The target is the VRR-NUC domain-containing protein from Holdemania massiliensis.

Target sequence: MSLRNSKSYKTLEAELEKRLVDKVTNLGGLAWKFTSQGTVGVPDRIILFCGKIFFVEMKAPGKDLREIQQWRKHQLEREGFTVLRLRTKEEVDEFVDHLVHAEIQSQRESERRIAEIFGTKREGDQNAI

Starting minibinder sequence: GEEEERRRREERLEELRRRLLRIIRENPGERLINNEEFMALAQQALDIAMALEFGPEEAAREISRMPEETRRMLAIAVVLAVFGFPQ

Folding the sequences together gives this model.
Amino acid sequence: MSLRNSKSYKTLEAELEKRLVDKVTNLGGLAWKFTSQGTVGVPDRIILFCGKIFFVEMKAPGKDLREIQQWRKHQLEREGFTVLRLRTKEEVDEFVDHLVHAEIQSQRESERRIAEIFGTKREGDQNAI
Amino acid sequence: GEEEERRRREERLEELRRRLLRIIRENPGERLINNEEFMALAQQALDIAMALEFGPEEAAREISRMPEETRRMLAIAVVLAVFGFPQ
Repeated sequence: MSLRNSKSYKTLEAELEKRLVDKVTNLGGLAWKFTSQGTVGVPDRIILFCGKIFFVEMKAPGKDLREIQQWRKHQLEREGFTVLRLRTKEEVDEFVDHLVHAEIQSQRESERRIAEIFGTKREGDQNAI
Repeated sequence: GEEEERRRREERLEELRRRLLRIIRENPGERLINNEEFMALAQQALDIAMALEFGPEEAAREISRMPEETRRMLAIAVVLAVFGFPQ
């Protein structure tokens, strides 16, 4: 069978997709896939993590986005969404690490805003922070 | 039964899809989050799309757990990513 004896792009993409889904789920996120018929260019996964939404396309190395996928990416980016192409296990791992770091940075930003509100008026001896 | 309910959902979703695409085309410079007609229809489309994909009970549970802002953004996301192709 040609799929077993050749570098099948679907097989490689399926392995990357499984890795992504498993790692996101282990963090407590969701990695949804909509399989509605009649819809062309559906992204491989919609990732929901800590109130944030990411679009992920799994691509075998050397593959380009098709025209409809590029159009969709552009429309999503216009609305402020992040659209990623992940081609290797390393890229999947880097994205997952980014999710964790983004959560930490969001918590730091919230703490910074609280300090601005209370730190400037709390004791009367605070410097500008 | 269930098959007829699925067909009704599919028909309603296709109607919503056409209306949503019309709004996008008629308002090319507007952020979708700021268009109230779009947002109302997009949230209906999200509910139906999730019910078709995951079943109505699971879809309802996941939607009820979402903060409102996340749900609004997800509705835009699903329209653009899953339904909103101009061709």

All structures here were computed, and effects on binding were judged from those models rather than measured.

The first design made the change F85→M in a binder loop, where the phenylalanine had rested against target W71. This was predicted to stabilize the complex. Methionine kept W71 and also reached target I68, perhaps because a flexible chain fits this nonpolar surface better than a rigid ring. Elsewhere, binder I33 gained a backbone hydrogen bond to target E79, while binder R31 lost its salt bridge to that residue. The change was carried forward.

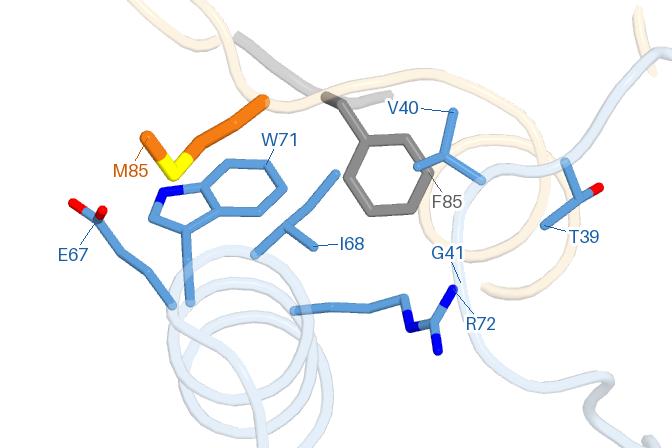
F85→M is shown near target I68 and W71, with the old side chain in gray, the new one in orange and target residues in blue. In every panel, a dashed line is a polar contact in that particular model; the text goes by what most predictions agree on, which may be fewer bonds.

Next came L32→Y/I76→V. Binder L32, in a loop, had lain against target E79 and hydrogen-bonded to it through the backbone, while I76, in helix 4, had touched target E79 and F81. The pair was predicted to destabilize the complex severely and was dropped. The binder shifted, neither new residue held a steady target contact, and binder R31 and I33 lost their hydrogen bonds to E79. Either change could have loosened this region.

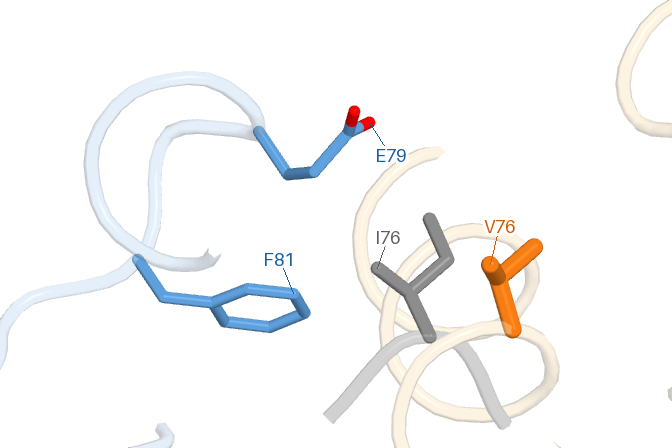
The binder's I76→V is shown with target E79 and F81.

M85→L altered the methionine that lay against target I68 and W71. The model predicted a less stable complex than with the best design so far, so methionine stayed. Leucine touched the same residues, but binder L80 lost W71. A shorter, branched chain may settle less well here, although the contacts at position 85 did not explain the difference.

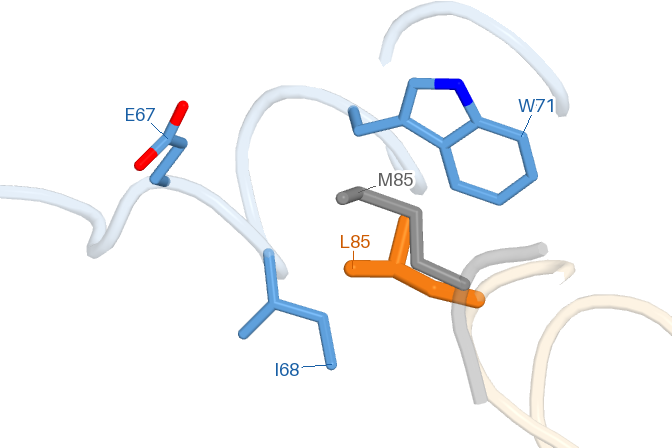
M85→L appears beside target E67, I68 and W71.

In helix 2, F54→Y added a hydroxyl to a ring that had packed against target W32 and F34. Strong destabilization was predicted, and the change was discarded. Tyrosine kept W32 but lost F34. A buried hydroxyl needs both room and a hydrogen-bond partner, and this aromatic patch probably accommodated it poorly.

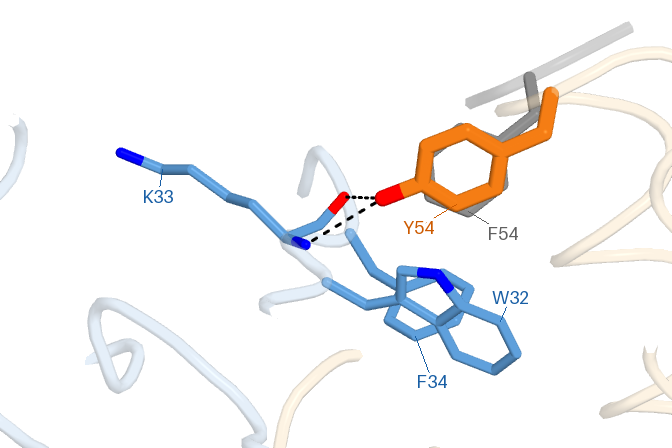
F54→Y is drawn with target W32, K33 and F34.

The design L32→Y/M85→L combined changes to the binder leucine on target E79 and the methionine on target I68 and W71. It was predicted to leave the complex far less stable and was set aside. The binder moved again: Y32 only grazed target Q75, and L85 traded its packing for a backbone hydrogen bond to target R72. Binder E30 also came near the like-charged target E79. Since M85→L alone had cost less, the tyrosine probably added to the damage.

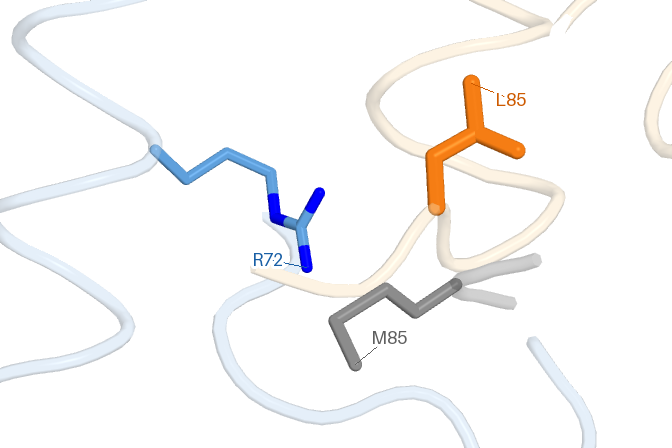
M85→L is shown near target R72, with the old binder superimposed on the new pose.

E62→Y replaced a helix 3 glutamate that had leaned on target W32. Predicted stability was essentially unchanged, and the glutamate was retained. The tyrosine touched both W32 and target L30, but binder M66 lost its contact with W32. The gain and the loss may simply have cancelled.

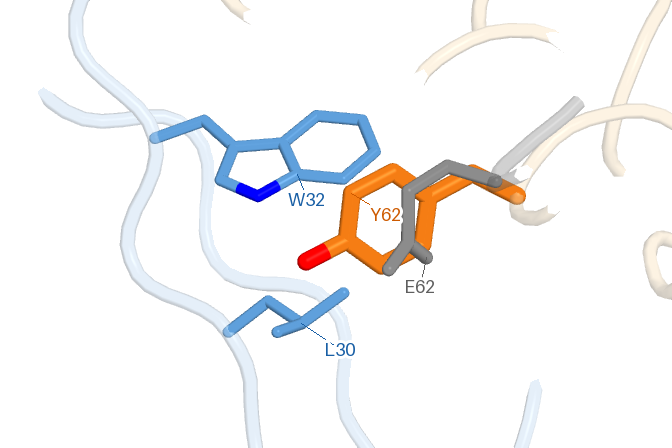
E62→Y is pictured next to target L30 and W32.

With L52→N, a polar side chain replaced a helix 2 leucine that had only brushed target S36 and Q37. This was predicted to destabilize the complex greatly and was not kept. Asparagine made no lasting target contact, and nearby binder M50 and F54 both lost target F34. The leucine may have supported the binder's own fold, and asparagine is also a poor helix former.

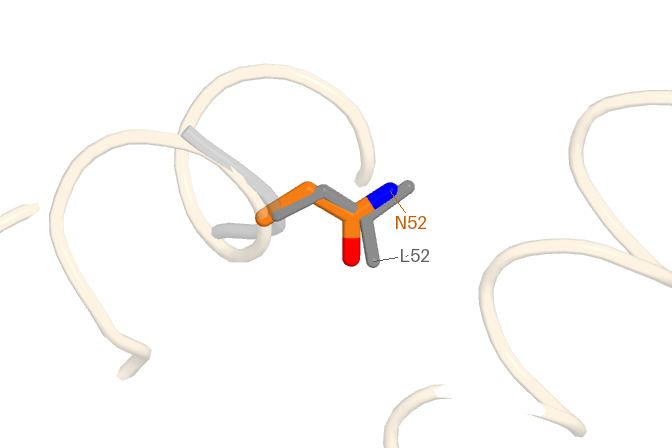
L52→N is shown with the old binder overlaid on the new pose and no target residue close enough to draw.

A49→W/V78→S changed binder residues in helices 2 and 4 that had both touched target F34. The complex was predicted to be much less stable, so neither was adopted. The new residues still met F34, but binder M50 and E53 lost it, and E53 lost its hydrogen bond to the backbone of target T35. The bulky tryptophan may have crowded its neighbors, or the small, polar serine may have filled the site poorly.

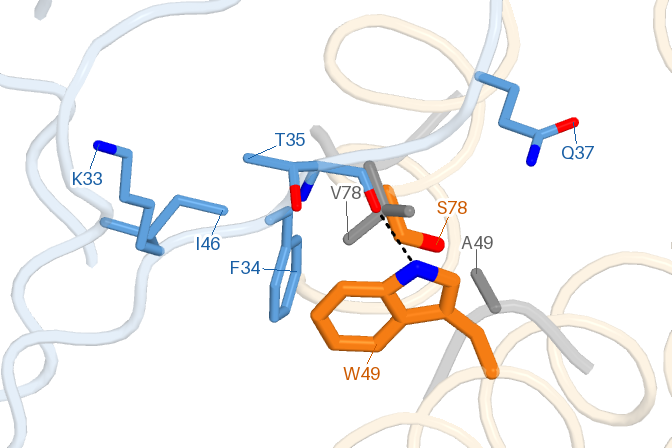
A49→W/V78→S is shown among target K33, F34, T35, Q37 and I46.

In E62→M/V82→A, the binder glutamate had touched target W32, and the helix 4 valine had touched target F34 and Q37. Together the changes were predicted to destabilize the complex sharply, and both were dropped. Methionine left W32 and only skimmed target L30. Alanine kept F34 and made a backbone hydrogen bond to target T39, but no longer reached Q37. Binder M50 and E53 again lost F34, suggesting a looser fit there, though neither change could be blamed alone.

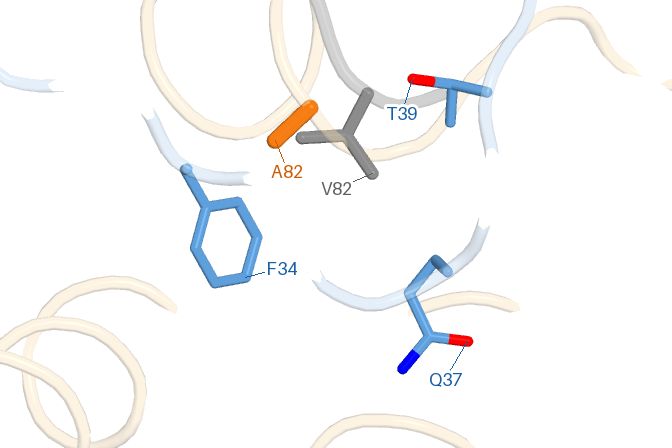
V82→A is drawn beside target F34, Q37 and T39.

R6→A/M73→A shortened a helix 1 arginine with no steady target contact and a helix 4 methionine that had rested on target F81. A large loss of stability was predicted, and the pair was abandoned. A73 still touched F81, but binder A49, L74 and L80 lost target F34, L48 and W71, respectively. Alanine probably covered less of the F81 ring, although the arginine could also have mattered within the binder.

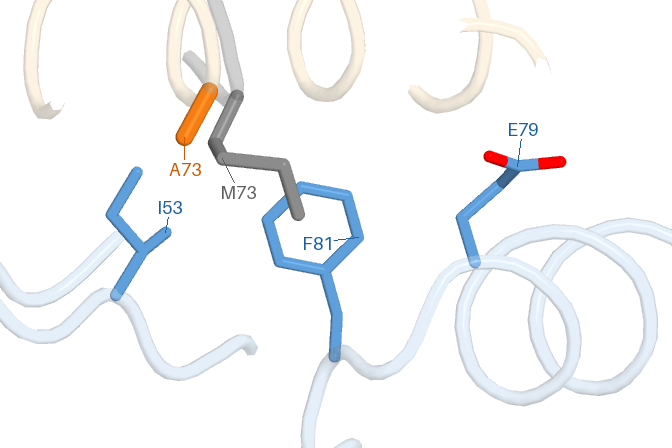
M73→A appears with target I53, E79 and F81.

A81→I enlarged a helix 4 alanine that had sat against target F55. The change was predicted to destabilize the complex and was not carried forward. Isoleucine kept F55 and added target P43 and I46, while binder L74 lost target L48. Its bulk may have nudged the helix out of place, so reaching more of the target need not mean a better fit.

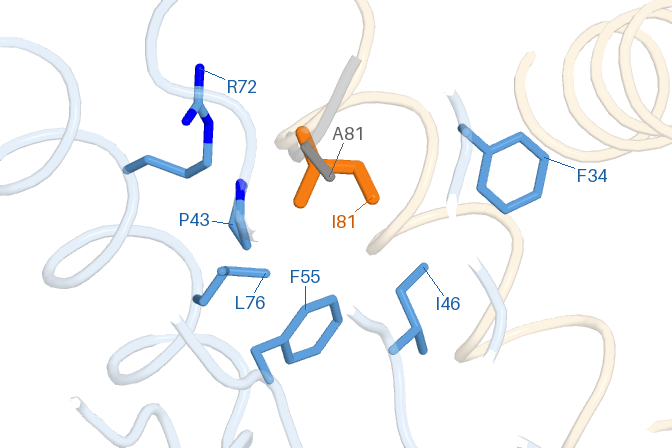
A81→I is shown among target F34, P43, I46 and F55.

L52→S returned to the binder leucine at the fringe of target S36 and Q37. The prediction was a far less stable complex, and leucine stayed. Like asparagine, serine held no steady target contact, and binder I33 lost its hydrogen bond to target E79. The matching outcomes of these polar replacements suggested that leucine helped shape the binder, since its slight contact with the target could hardly explain them.

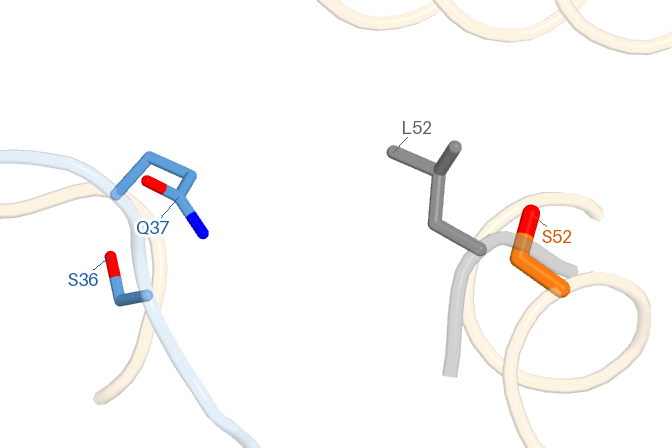
L52→S is pictured near target S36 and Q37.

Back in helix 4, A77→Y replaced an alanine that had touched target F81. This was predicted to destabilize the complex heavily and was discarded. The tyrosine lay against target I46, F55 and L76 instead, while binder L74 lost target L48 and binder A81 lost F55. As at position 81, a larger side chain seemed to disturb a closely seated helix.

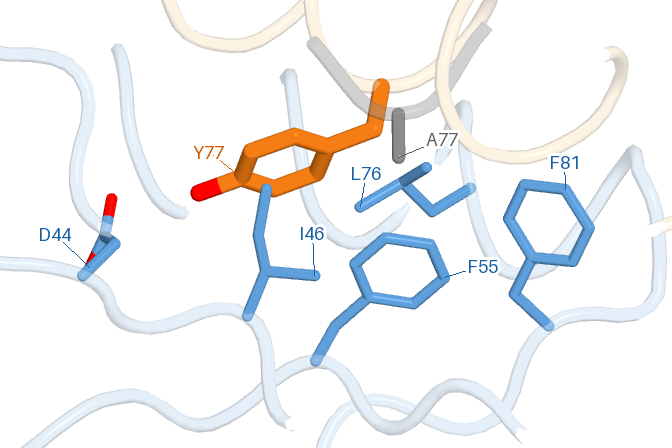
A77→Y is drawn with target I46, F55, L76 and F81.

L13→Y/P28→Y changed a helix 1 leucine that had lightly touched target Q37 and a loop proline with a backbone hydrogen bond to target R78. The pair was predicted to be strongly destabilizing and was dropped. The model could not place this binder reliably, so its contacts could not be read. Losing proline's rigidity may have altered the loop, but the other tyrosine could equally have been responsible.

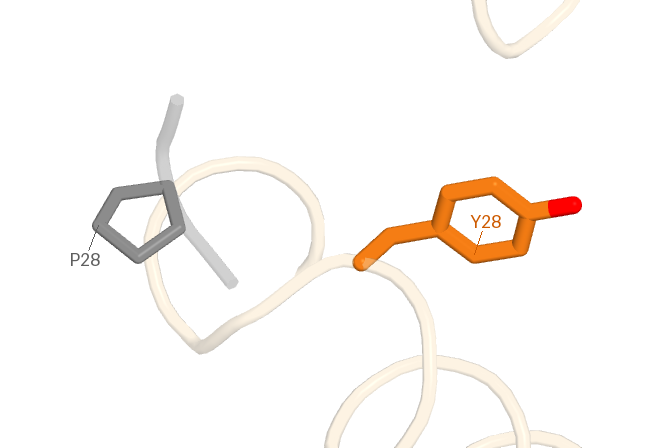
P28→Y is shown with the variant superimposed on the earlier design's pose and no target residue near enough to draw.

For A49→Y/E62→I, the binder alanine had touched target F34 and the glutamate target W32. Predicted stability fell steeply, and neither change was kept. Y49 met F34, but binder M50, E53 and F54 all lost it, and I62 had no steady target contact. The resemblance to the tryptophan design suggested that large rings at position 49 crowd this patch, though neither was tested alone.

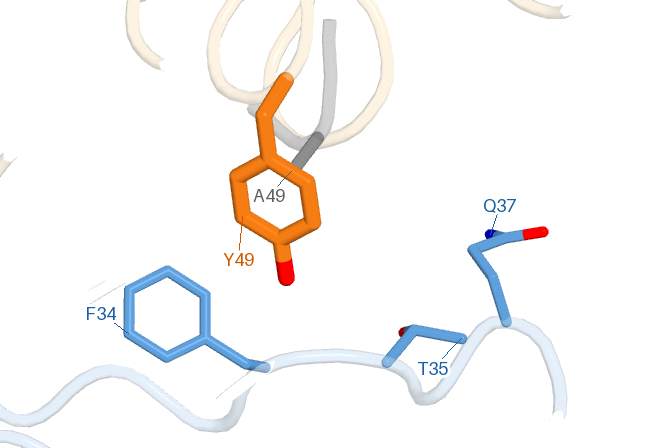
A49→Y appears beside target F34, T35 and Q37.

L32→R put a positive charge in place of the binder leucine that had packed against and hydrogen-bonded to target E79. It was predicted to destabilize the complex severely, and leucine was retained. No trustworthy binding position emerged, although arginine might have been expected to pair with the glutamate. Taken with the tyrosine designs, this suggested that the loop depends on leucine's size and nonpolar shape.

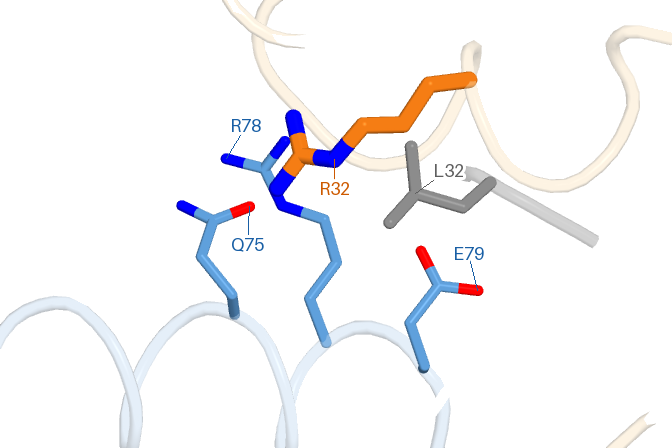
L32→R is shown near target Q75, R78 and E79, with the variant overlaid on the earlier design's pose.

A49→L/M73→R changed the binder alanine on target F34 and the methionine on target F81. The pair was predicted to stabilize the complex and was carried forward. Leucine kept F34 and reached target Q37, apparently filling space without the crowding seen in the designs with rings there. Arginine still lay on F81 and added a hydrogen bond to the backbone of target G80, combining a long nonpolar stem with a polar tip. Binder V78 also gained target I46. The separate contributions of the two changes remained unknown.

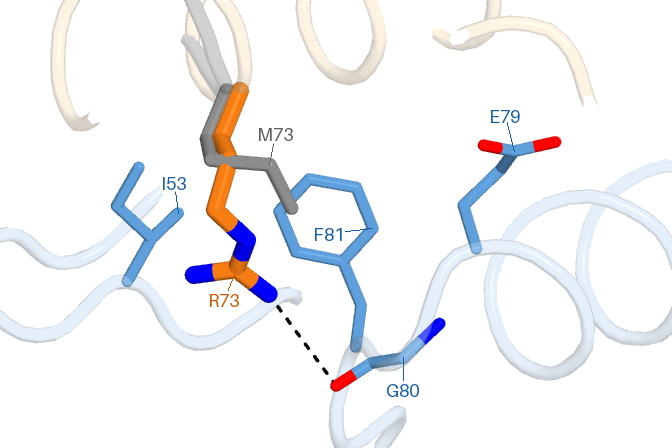
M73→R is drawn with target I53, E79, G80 and F81.

That design, carrying A49→L/M73→R/F85→M, was the best overall. Its interface was modelled with confidence, and its complex was predicted to be far more stable than the starting one.

Final minibinder sequence: GEEEERRRREERLEELRRRLLRIIRENPGERLINNEEFMALAQQALDILMALEFGPEEAAREISRMPEETRRRLAIAVVLAVFGMPQ

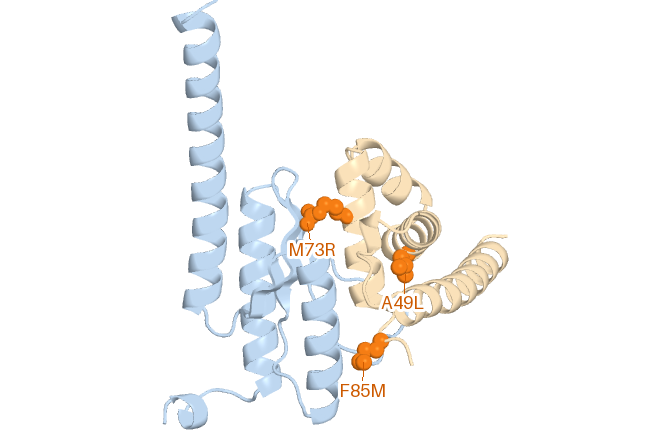
The whole final complex is shown with the target in pale blue, the binder in pale orange and side chains that differ from the start as orange spheres.

The predictions favored close, mostly nonpolar packing around target W32 and F34, supplied by binder L49, M50, F54, V78 and V82, with E53 hydrogen-bonding to target T35 and S36. Along helix 4, they favored small alanines at binder positions 77 and 81, facing target F81 and F55, and were compatible with a long side chain such as arginine at 73. Target I68 and W71 were best served by a flexible methionine at binder position 85. Target R78 and E79 were held by hydrogen bonds from the loop spanning binder P28 to I33, with leucine preferred at 32. Leucine was also preferred at binder position 52, despite its minimal target contact.

On the binder, the predictions argued against a hydroxyl on F54, extra bulk at 77 or 81, polar replacements at 52, arginine or tyrosine at 32 and, less certainly, large rings at 49. They favored added contacts only where the surrounding packing was preserved.